The target is a DUF2442 domain-containing protein from Sphingobium.

Target sequence (residues cited without a prefix): MFVNARICDVTFAGRQVQFELADDRIVIVPLEWFPILALSPAGDREVYQIEDDGRAVVWPRLGERITVDGILLTRTPPGFGDCDG

Starting antibody Fv (heavy chain H: and light chain L:, each numbered sequentially): VH: QVQLQQSGPRLVRPSQTLSLTCAISGDSISSERSYWSWIRQSPSRGLEWLGRTTVGGFPGNDYAVSVKSRITVNPDTSRNQFTLQLNSVTPEDTALYYCARSVLSTDEGVGYAFDYWGQGTLVTVSS VL: QSALTQPASVSGSPGQSITISCTGTSSDVGLLLGVNWYQQHPDKAPKVLLYEVSKRPSGVSSRFSGSKSGNTASLTISGLQAEDQADYHCSSLAGGNYEVFGGGTKLTVL

In silico complex, binder last:
């Protein structure tokens, strides 16, 4: 059964991107998870549109589209970042 | 000095699986922002990106639509190498196969371009 | 067929300038990051020549320059030399983190 989550806002802080959801969840992931965003100038990362009633965020000049389902269905890759305890 | 050394068979029969290995020296397959691709070249289609893997990046491998149903690219962190498996090959898969690295760094390097390539492996698919 | 269109061949004399085009769409060449260019001599792997349209890696001569207008990128080689005889490939991201190449251009130095 799908979680009916919608993205309300996107915030960049350091090397992290934060997706604020309509149900008050905040999903924080490394910027490097999105190579196109990571390579782009910070000013261009700020130019995005929330589409599909909050189901996606699109950066038209960069050609990047991130869906809410994509960020919620993450899996930990082998060797991804060490955790501090 | 990063070097990519390829190995694998040069002749594969139709319907079999093409398997190649790319061994990495001078870098770690687990390096952040590093992406590891397979690219092939044929006279009829030129260079063709097939797919990539990453260790420590955002989940999943990326594969070209043309081969997505038949390709697997796997990292092997213990041996510092990655592999290509292309199932159900046909003569159309005959090509010179390269492995290549891209590093998504803003400080130094070449953006998303492939800065190091393997030596190439000519694979013939014939009956 | 290749996703990006390049001329099959171009030629020029030593000392002249030549330009190789790479045409795609707003979803690849037209994106902000644009194209990369590779030089490939016979029996060698491609080598990065330019990236992000016009940026030169360390060690690449300033005789190589790049530009983009809309969905067409261009590689210009000035002061053409015999060793520039090679194949030239453009590449781009294509929406969804895929990569595509042009068909390649054979440059002959006459």
């Amino acid at each position: 059964m799908f979680v009916n989550a919608r993205i309300c806002d996107v915030t960049f802080a350091g090397r992290q991107v934060q997706f604020e959801l309509a149900d008050d969840r905040i999903v924080i992931v490394p910027l490097e998870w999105f190579p196109i965003l990571a390579l782009s100038p910070a000013g261009d990362r700020e130019v995005y549109q929330i589409e599909d009633d909050g189901r996606a965020v699109v950066w038209p000049r960069l050609g990047e589209r991130i869906t809410v389902d994509g960020i919620l269905l993450t899996r930990t890759p082998p060797g991804f970042g060490d955790c501090d305890g | 000095q990063v070097q990519l050394q390829q190995s694998g068979p040069r002749l594969v029969r139709p319907s079999q699986t093409l398997s190649l290995t790319c061994a990495i020296s001078g870098d770690s397959i687990s390096s952040e922002r590093s992406y590891w691709s397979w690219i092939r070249q044929s006279p009829s289609r030129g260079l063709e990106w097939l797919g990539r893997t990453t260790v420590g990046g955002f989940p999943g491998n990326d594969y070209a639509v043309s081969v997505k149903s038949r390709i697997t690219v796997n990292p092997d962190t213990s041996r510092n190498q990655f592999t290509l498996q292309l199932n159900s090959v046909t003569p159309e898969d005959t090509a010179l196969y390269y492995c290549a690295r891209s590093v998504l760094s803003t400080d130094e390097g070449v953006g998303y371009a492939f800065d190091y390539w393997g030596q190439g492996t000519l694979v013939t698919v014939s009956s | 067929q290749s996703a990006l269109t390049q001329p099959a061949s171009v030629s020029g004399s030593p000392g002249q300038s030549i330009t190789i085009s790479c045409t795609g769409t707003s979803s690849d060449v037209g994106l902000l990051l644009g194209v990369n260019w590779y030089q490939q001599h016979p029996d060698k792997a491609p080598k990065v020549l330019l990236y992000e349209v016009s940026k030169r890696p360390s060690g690449v001569s300033s005789r190589f320059s790049g530009s983009k207008s809309g969905n067409t990128a261009s590689l210009t080689i000035s002061g053409l030399q015999a060793e520039d005889q090679a194949d030239y490939h453009c590449s781009s991201l294509a929406g969804g983190n895929y990569e595509v190449f042009g068909g390649g251009t054979k440059l002959t130095v006459l």

All structures and outcomes here were computed, and none reflects a measured affinity.

## Mutant 1

The first mutant combined H:Gly56Ala, L:Leu31His and L:Leu33Phe. L:Leu31 had touched target Leu62 and Gly63, L:Leu33 had touched Leu39, and H:Gly56 had no regular partner. The predicted effect was negative, so the start remained the working design. No reliable pose emerged to show which replacement was responsible.

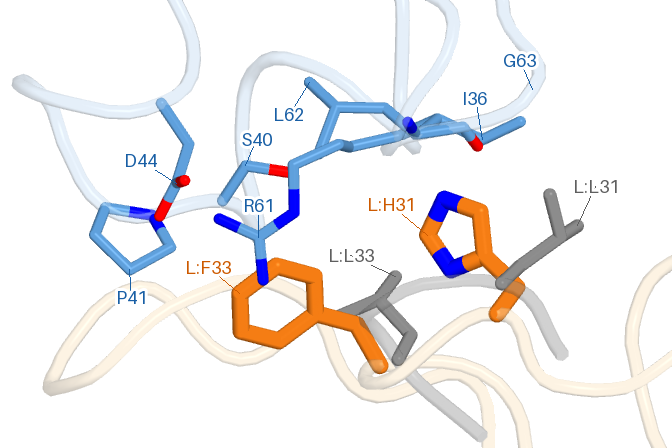
L:Leu33Phe and L:Leu31His are overlaid on the earlier pose, with old side chains gray, new ones orange, and target residues including Ile36, Ser40 and Leu62 blue. Each close-up shows one of several predicted models, with close polar atoms joined by dashes; the description keeps to bonds found in a majority of the models.

## Mutant 2

Next came H:Arg33Phe and H:Tyr112Phe. The arginine, in CDR-H1, had rested against target Glu32 near Arg15, while the CDR-H3 tyrosine lay on Leu39. The predicted effect was positive, and both replacements were kept.

H:Phe33 covered Pro30, Glu32 and Trp33, and H:Phe112 met Pro35. Trading repulsion between two arginines for aromatic packing plausibly helped, although neither replacement was tested alone.

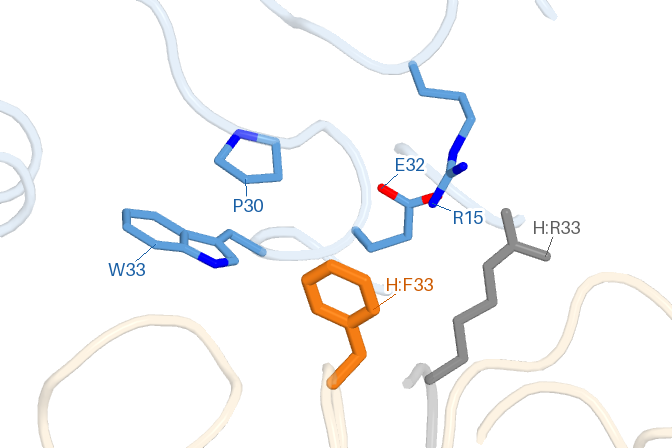
H:Arg33Phe is shown beside target Arg15, Pro30, Glu32 and Trp33.

## Mutant 3

H:Tyr35Met, H:Pro59Val and L:Glu52Trp replaced a tyrosine on target Pro35, a proline against Trp33 and Thr74, and a glutamate grazing Leu39. The set had a strongly negative predicted effect and was dropped. The complex could not be modelled confidently, so lost ring packing or a loosened CDR-H2 are only guesses.

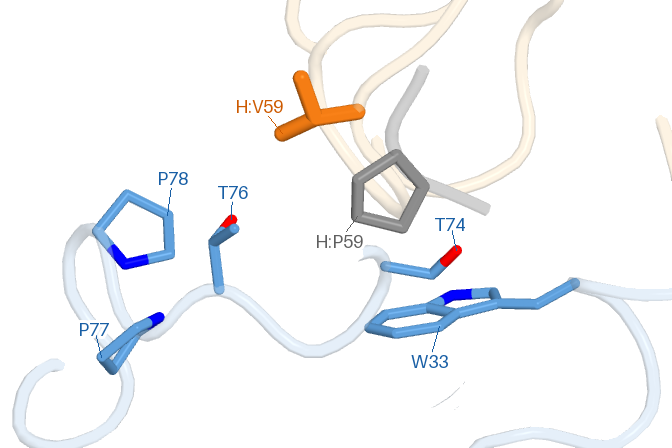
H:Pro59Val appears with target Trp33, Thr74 and Pro77.

## Mutant 4

This mutant carried H:Leu104Asp, H:Phe112Asp and L:Gly95Ala. H:Leu104 had contacted target Glu32, Pro35, Ala38 and Leu39, H:Phe112 shared Pro35, and L:Gly95 brushed Gly63. The predicted effect was strongly negative, and nothing was kept. There was no dependable pose, but burying two carboxylates on a mostly nonpolar patch beside Glu32 would probably be costly.

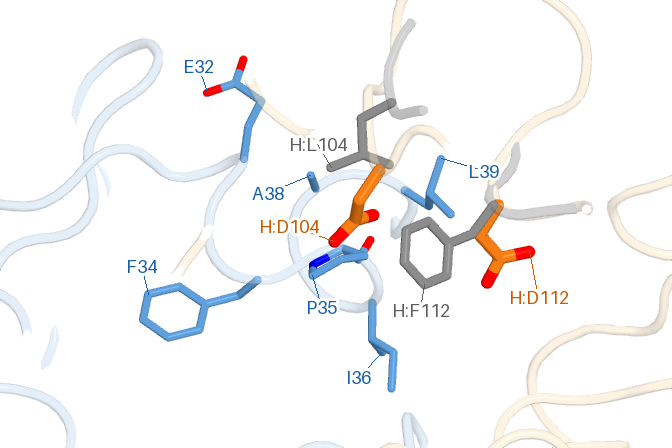
H:Leu104Asp and H:Phe112Asp are overlaid on the earlier pose near target Glu32, Pro35 and Leu39.

## Mutant 5

L:Gly95Pro alone changed the CDR-L3 glycine that skimmed target Gly63. With a strongly positive predicted effect, it entered the working design.

The proline settled against Leu62. H:Tyr35 gained a hydrogen bond to the Glu32 backbone and L:Leu93 reached Pro35 and Leu39, while L:Leu31 left Leu62 and Gly63, and H:Leu104 left Leu39. Proline restricts backbone motion, so it may have held the loop in a useful shape while adding nonpolar surface.

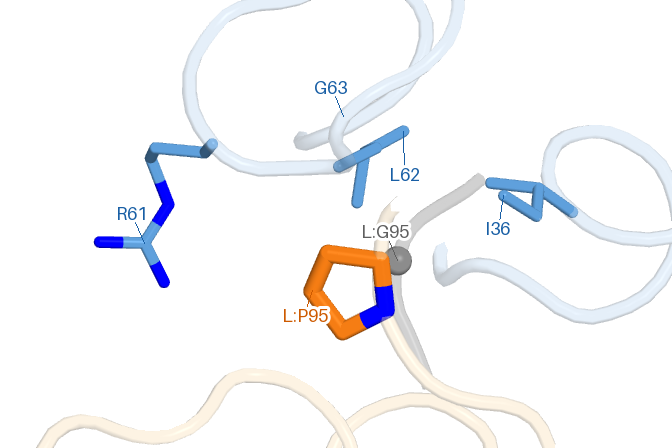
L:Gly95Pro is shown near target Ile36, Leu62 and Gly63, with the old binder overlaid on the new pose.

## Mutant 6

L:Leu32Ile was paired with L:Leu93Trp. By now L:Leu32 had no stable contact, whereas L:Leu93 touched target Pro35, Ile36 and Leu39. The predicted effect was negative, so both leucines stayed.

In a shifted pose, L:Ile32 met Asp44, Arg61 and Leu62, but L:Trp93 retained only Ile36. L:Pro95 lost Leu62, and L:Asn97 lost Ile36 and Glu64. The bulky indole may have displaced CDR-L3.

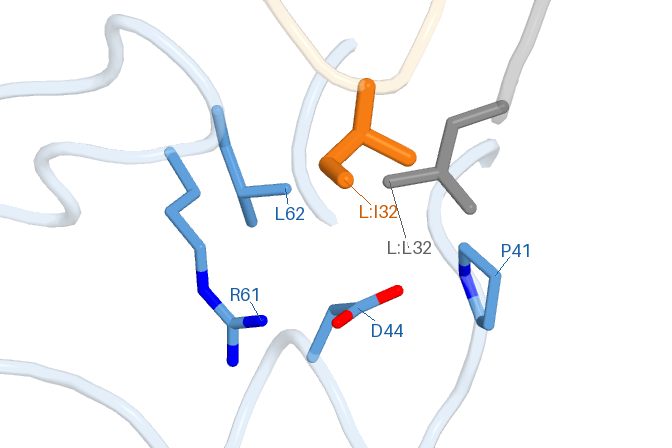
L:Leu32Ile is drawn with target Asp44, Arg61 and Leu62.

## Mutant 7

H:Gly57Val, H:Leu104Lys and L:Asn97Trp came together. The glycine had grazed target Trp33, the leucine lay on Glu32 and Pro35, and the asparagine touched Ile36 and hydrogen-bonded to Glu64. A strongly negative predicted effect ruled them out. Without a trustworthy pose the cause stayed unclear, though tryptophan would hardly reproduce asparagine's compact polar contact.

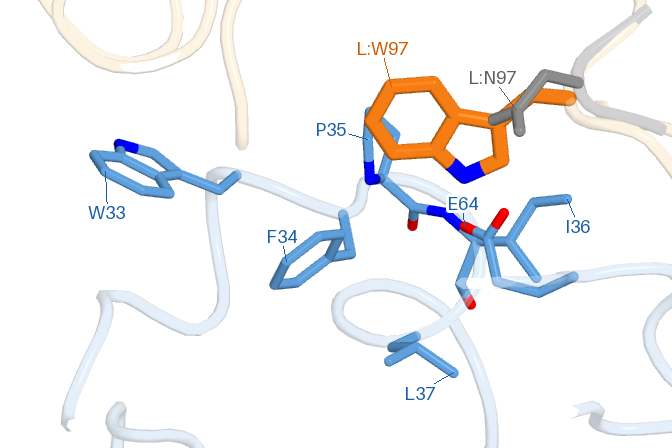
L:Asn97Trp is overlaid on the earlier pose near target Ile36 and Glu64.

## Mutant 8

The replacements were H:Tyr35Trp, H:Phe58Tyr and L:Ala94Val. H:Tyr35 had touched target Pro35 and hydrogen-bonded to the Glu32 and Trp33 backbones. H:Phe58, in CDR-H2, sat among Trp33, Phe34, Ile66, Gly70 and Ile71, and L:Ala94 brushed Ile36. The predicted effect was positive, and all three were carried forward.

H:Tyr58 preserved most of that packing and added hydrogen bonds to the side chain and backbone of Thr67. H:Trp35 kept Pro35 without the old hydrogen bonds, L:Val94 remained peripheral, and H:Glu32 gained a hydrogen bond to Trp33. The new hydroxyl was a likely contributor, but was not isolated.

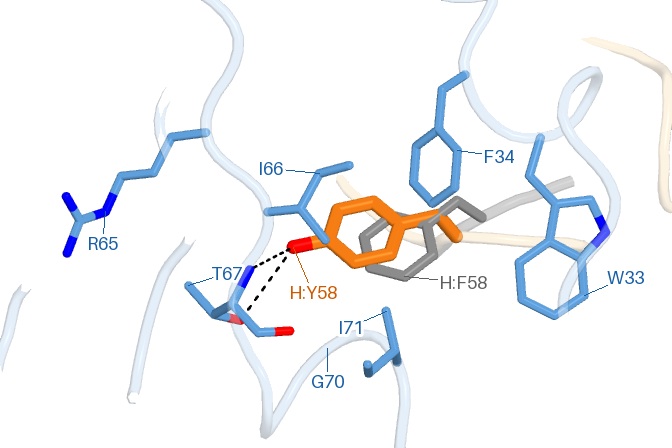
H:Phe58Tyr is shown among target Phe34, Ile66, Thr67 and Ile71.

## Mutant 9

H:Val110Trp enlarged a CDR-H3 residue with no lasting target contact. The predicted effect was roughly neutral, and valine stayed. Tryptophan found no partner either, suggesting that its bulk fell outside the interface.

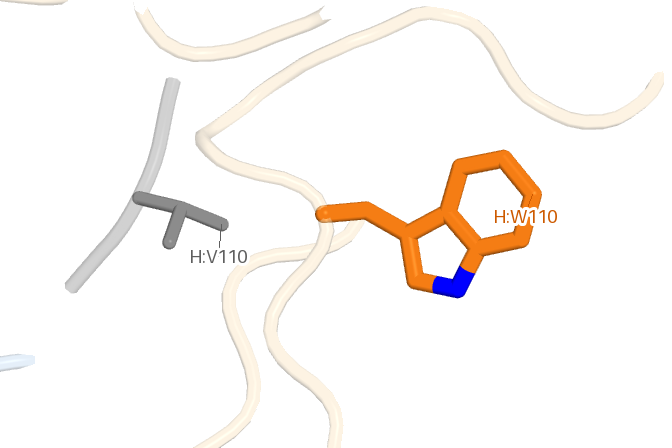
H:Val110Trp is shown with the old binder overlaid on the new pose and no target residue close enough to draw.

## Mutant 10

L:Leu33Thr replaced the CDR-L1 leucine lying across target Ile36, Leu39 and Ser40. Its predicted effect was negligible, leaving the working design unchanged. Threonine hydrogen-bonded to the Leu39 backbone while L:Leu32 took over Ile36 and Ser40, which may have offset the lost packing.

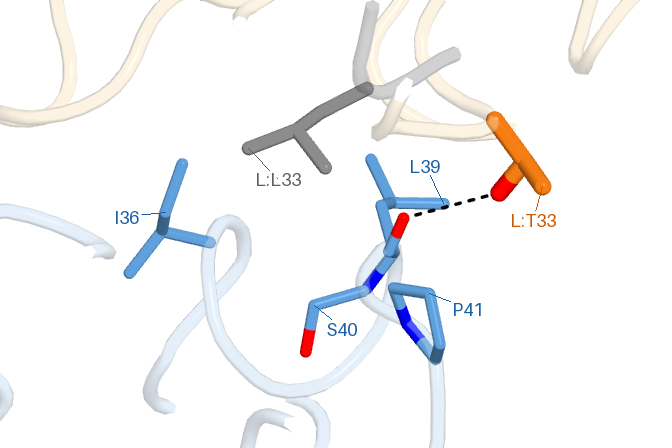
L:Leu33Thr appears beside target Ile36, Leu39 and Ser40.

## Mutant 11

H:Tyr58Thr and H:Gly111Asp changed the tyrosine bonded to target Thr67 and a glycine without steady contacts. The predicted effect was strongly negative, and both were discarded. H:Thr58 reached only Trp33 and Phe34, so a hydroxyl on a short side chain apparently could not substitute for tyrosine. The added charge may also have mattered.

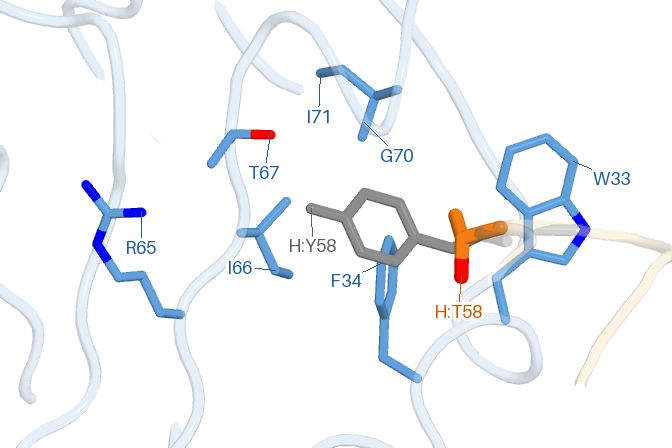
H:Tyr58Thr is drawn with target Trp33, Phe34 and Thr67.

## Mutant 12

H:Gly57Phe and H:Tyr58Phe altered the glycine skimming target Trp33 and that same tyrosine. This pair was dropped for a strongly negative predicted effect. H:Phe57 leaned on Trp33, while H:Phe58 lacked the Thr67 bonds and no longer reached Ile66 or Ile71. Its enlarged neighbour may have pushed it out of place.

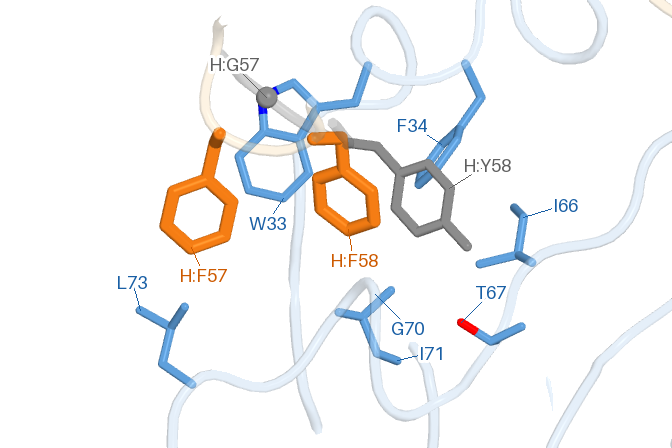
H:Gly57Phe and H:Tyr58Phe are shown near target Trp33, Phe34 and Thr67.

## Mutant 13

H:Leu104Phe accompanied H:Val110Glu. The leucine had contacted target Glu32 and Pro35, and the valine nothing consistently. The predicted effect was about neutral, so neither was adopted. H:Phe104 touched Glu32, Ala38 and Leu39, and H:Glu110 formed a salt bridge with Arg15. The cost of stripping water from those charges may have cancelled their attraction.

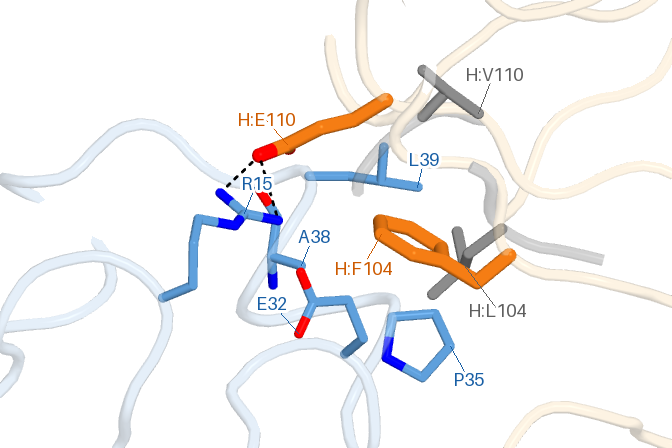
H:Leu104Phe and H:Val110Glu appear with target Arg15, Glu32 and Leu39.

## Mutant 14

This mutant combined H:Gly57Ile, H:Gly109Leu and L:Leu33Met. H:Gly57 had grazed target Trp33, H:Gly109 lacked a steady partner, and L:Leu33 covered Ile36, Leu39 and Ser40. The predicted effect was strongly negative, and the working design stood.

Methionine kept the leucine's contacts, and H:Ile57 touched Trp33 and made a backbone hydrogen bond with Thr74. These contacts did not explain the decline, though replacing loop glycines can introduce strain.

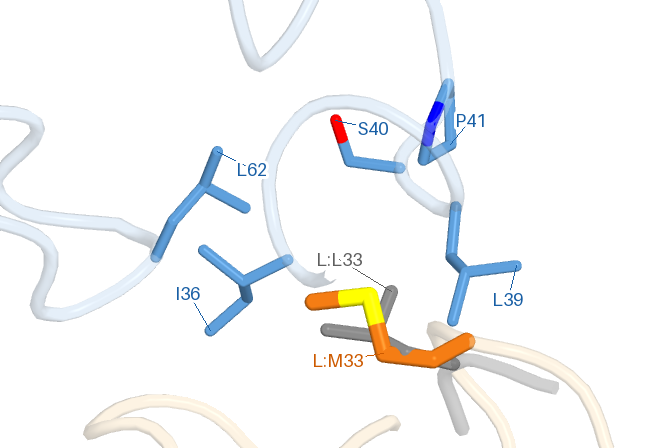
L:Leu33Met is shown beside target Ile36, Leu39 and Ser40.

## Mutant 15

H:Tyr58Phe returned with H:Leu104Ile and H:Glu108Lys. The tyrosine had bonded to target Thr67, the leucine touched Glu32 and Pro35, and the glutamate had no regular contact. None was kept, as the predicted effect was strongly negative.

H:Phe58 remained well packed and H:Ile104 added Leu39. That pointed to the missing Thr67 hydrogen bonds, without clearing the other two replacements.

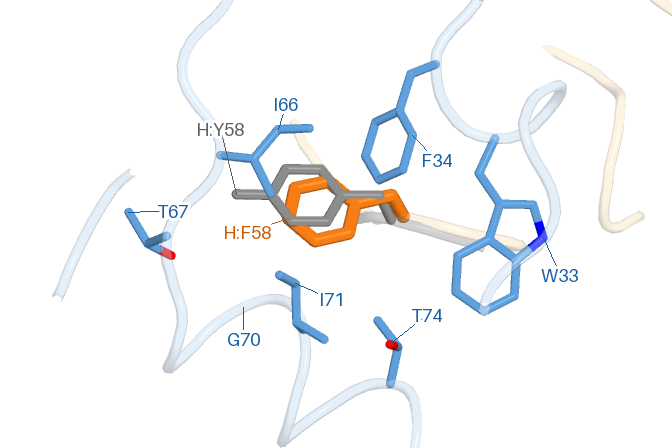
H:Tyr58Phe is drawn among target Phe34, Ile66, Thr67 and Ile71.

## Mutant 16

H:Glu32Ile, H:Phe112Leu and L:Pro95Tyr replaced residues contacting target Trp33, Pro35 and Leu62, respectively. Their predicted effect was strongly negative, and they were set aside.

The pose moved, placing L:Tyr95 on Val58 and Gly63. Although H:Leu112 added Ile36 and Leu39, the Trp33 hydrogen bond vanished and H:Phe33 lost Pro30 and Trp33. The new contacts apparently could not repay those losses.

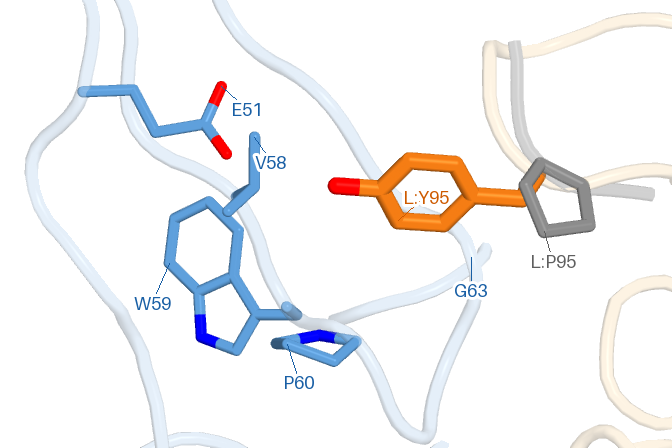
L:Pro95Tyr is shown near target Val58 and Gly63, with the old binder overlaid on the new pose.

## Mutant 17

H:Gly57Phe and L:Pro95Gly changed the glycine beside target Trp33 and the proline on Leu62. The predicted effect was strongly negative, and neither was retained.

H:Phe57 met Trp33 and L:Gly95 made a backbone hydrogen bond with Gly63, but the binder shifted, separating H:Glu32 from Trp33 and H:Tyr58 from Ile66. Crowding in CDR-H2 and a looser CDR-L3 could both have contributed.

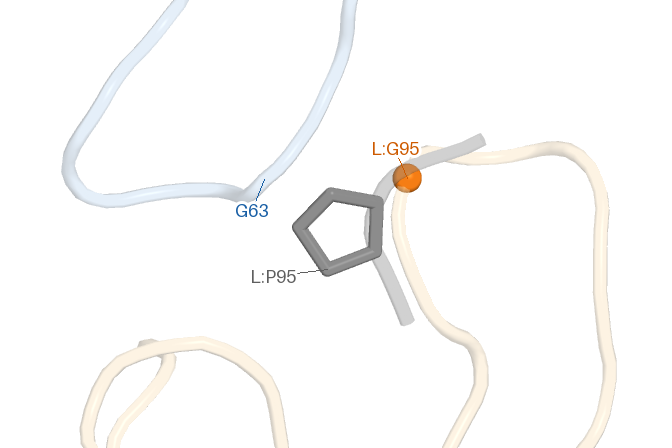
L:Pro95Gly appears beside target Gly63, with the old binder overlaid on the new pose.

## What the predictions favored

The best design was mutant 8, predicted to be far better than the start. It carried H:Arg33Phe, H:Tyr35Trp, H:Phe58Tyr, H:Tyr112Phe, L:Ala94Val and L:Gly95Pro.

Final sequence: VH: QVQLQQSGPRLVRPSQTLSLTCAISGDSISSEFSWWSWIRQSPSRGLEWLGRTTVGGYPGNDYAVSVKSRITVNPDTSRNQFTLQLNSVTPEDTALYYCARSVLSTDEGVGFAFDYWGQGTLVTVSS VL: QSALTQPASVSGSPGQSITISCTGTSSDVGLLLGVNWYQQHPDKAPKVLLYEVSKRPSGVSSRFSGSKSGNTASLTISGLQAEDQADYHCSSLVPGNYEVFGGGTKLTVL

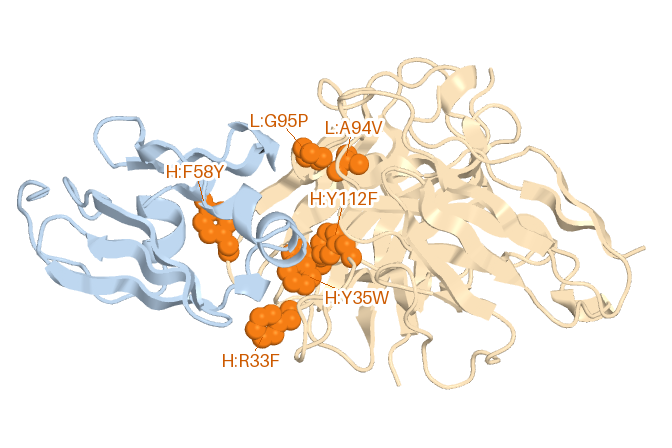
The whole complex shows the target in pale blue and the binder in pale orange, with side chains that differ from the start as orange spheres.

The predictions favored nonpolar coverage of the target from Pro30 to Leu39, supplied by aromatic H:Phe33, H:Trp35 and H:Phe112 together with H:Leu104, L:Leu33 and L:Leu93. They also favored a rigid L:Pro95 against Leu62, the only gain traced to a single replacement, and H:Tyr58, with its ring among Phe34, Ile66 and Ile71 and its hydroxyl at Thr67. H:Glu32, L:Gly96 and L:Asn97 added hydrogen bonds to Trp33, the Leu62 backbone and Glu64, respectively.

H:Val110 tolerated variation, as did L:Leu33 when changed to threonine. Judging from combined replacements, the predictions favored keeping H:Gly57 small, and avoiding charge at H:33, H:104 and H:112, tryptophan at L:93 and L:97, and loss of the H:58 tyrosine or L:95 proline.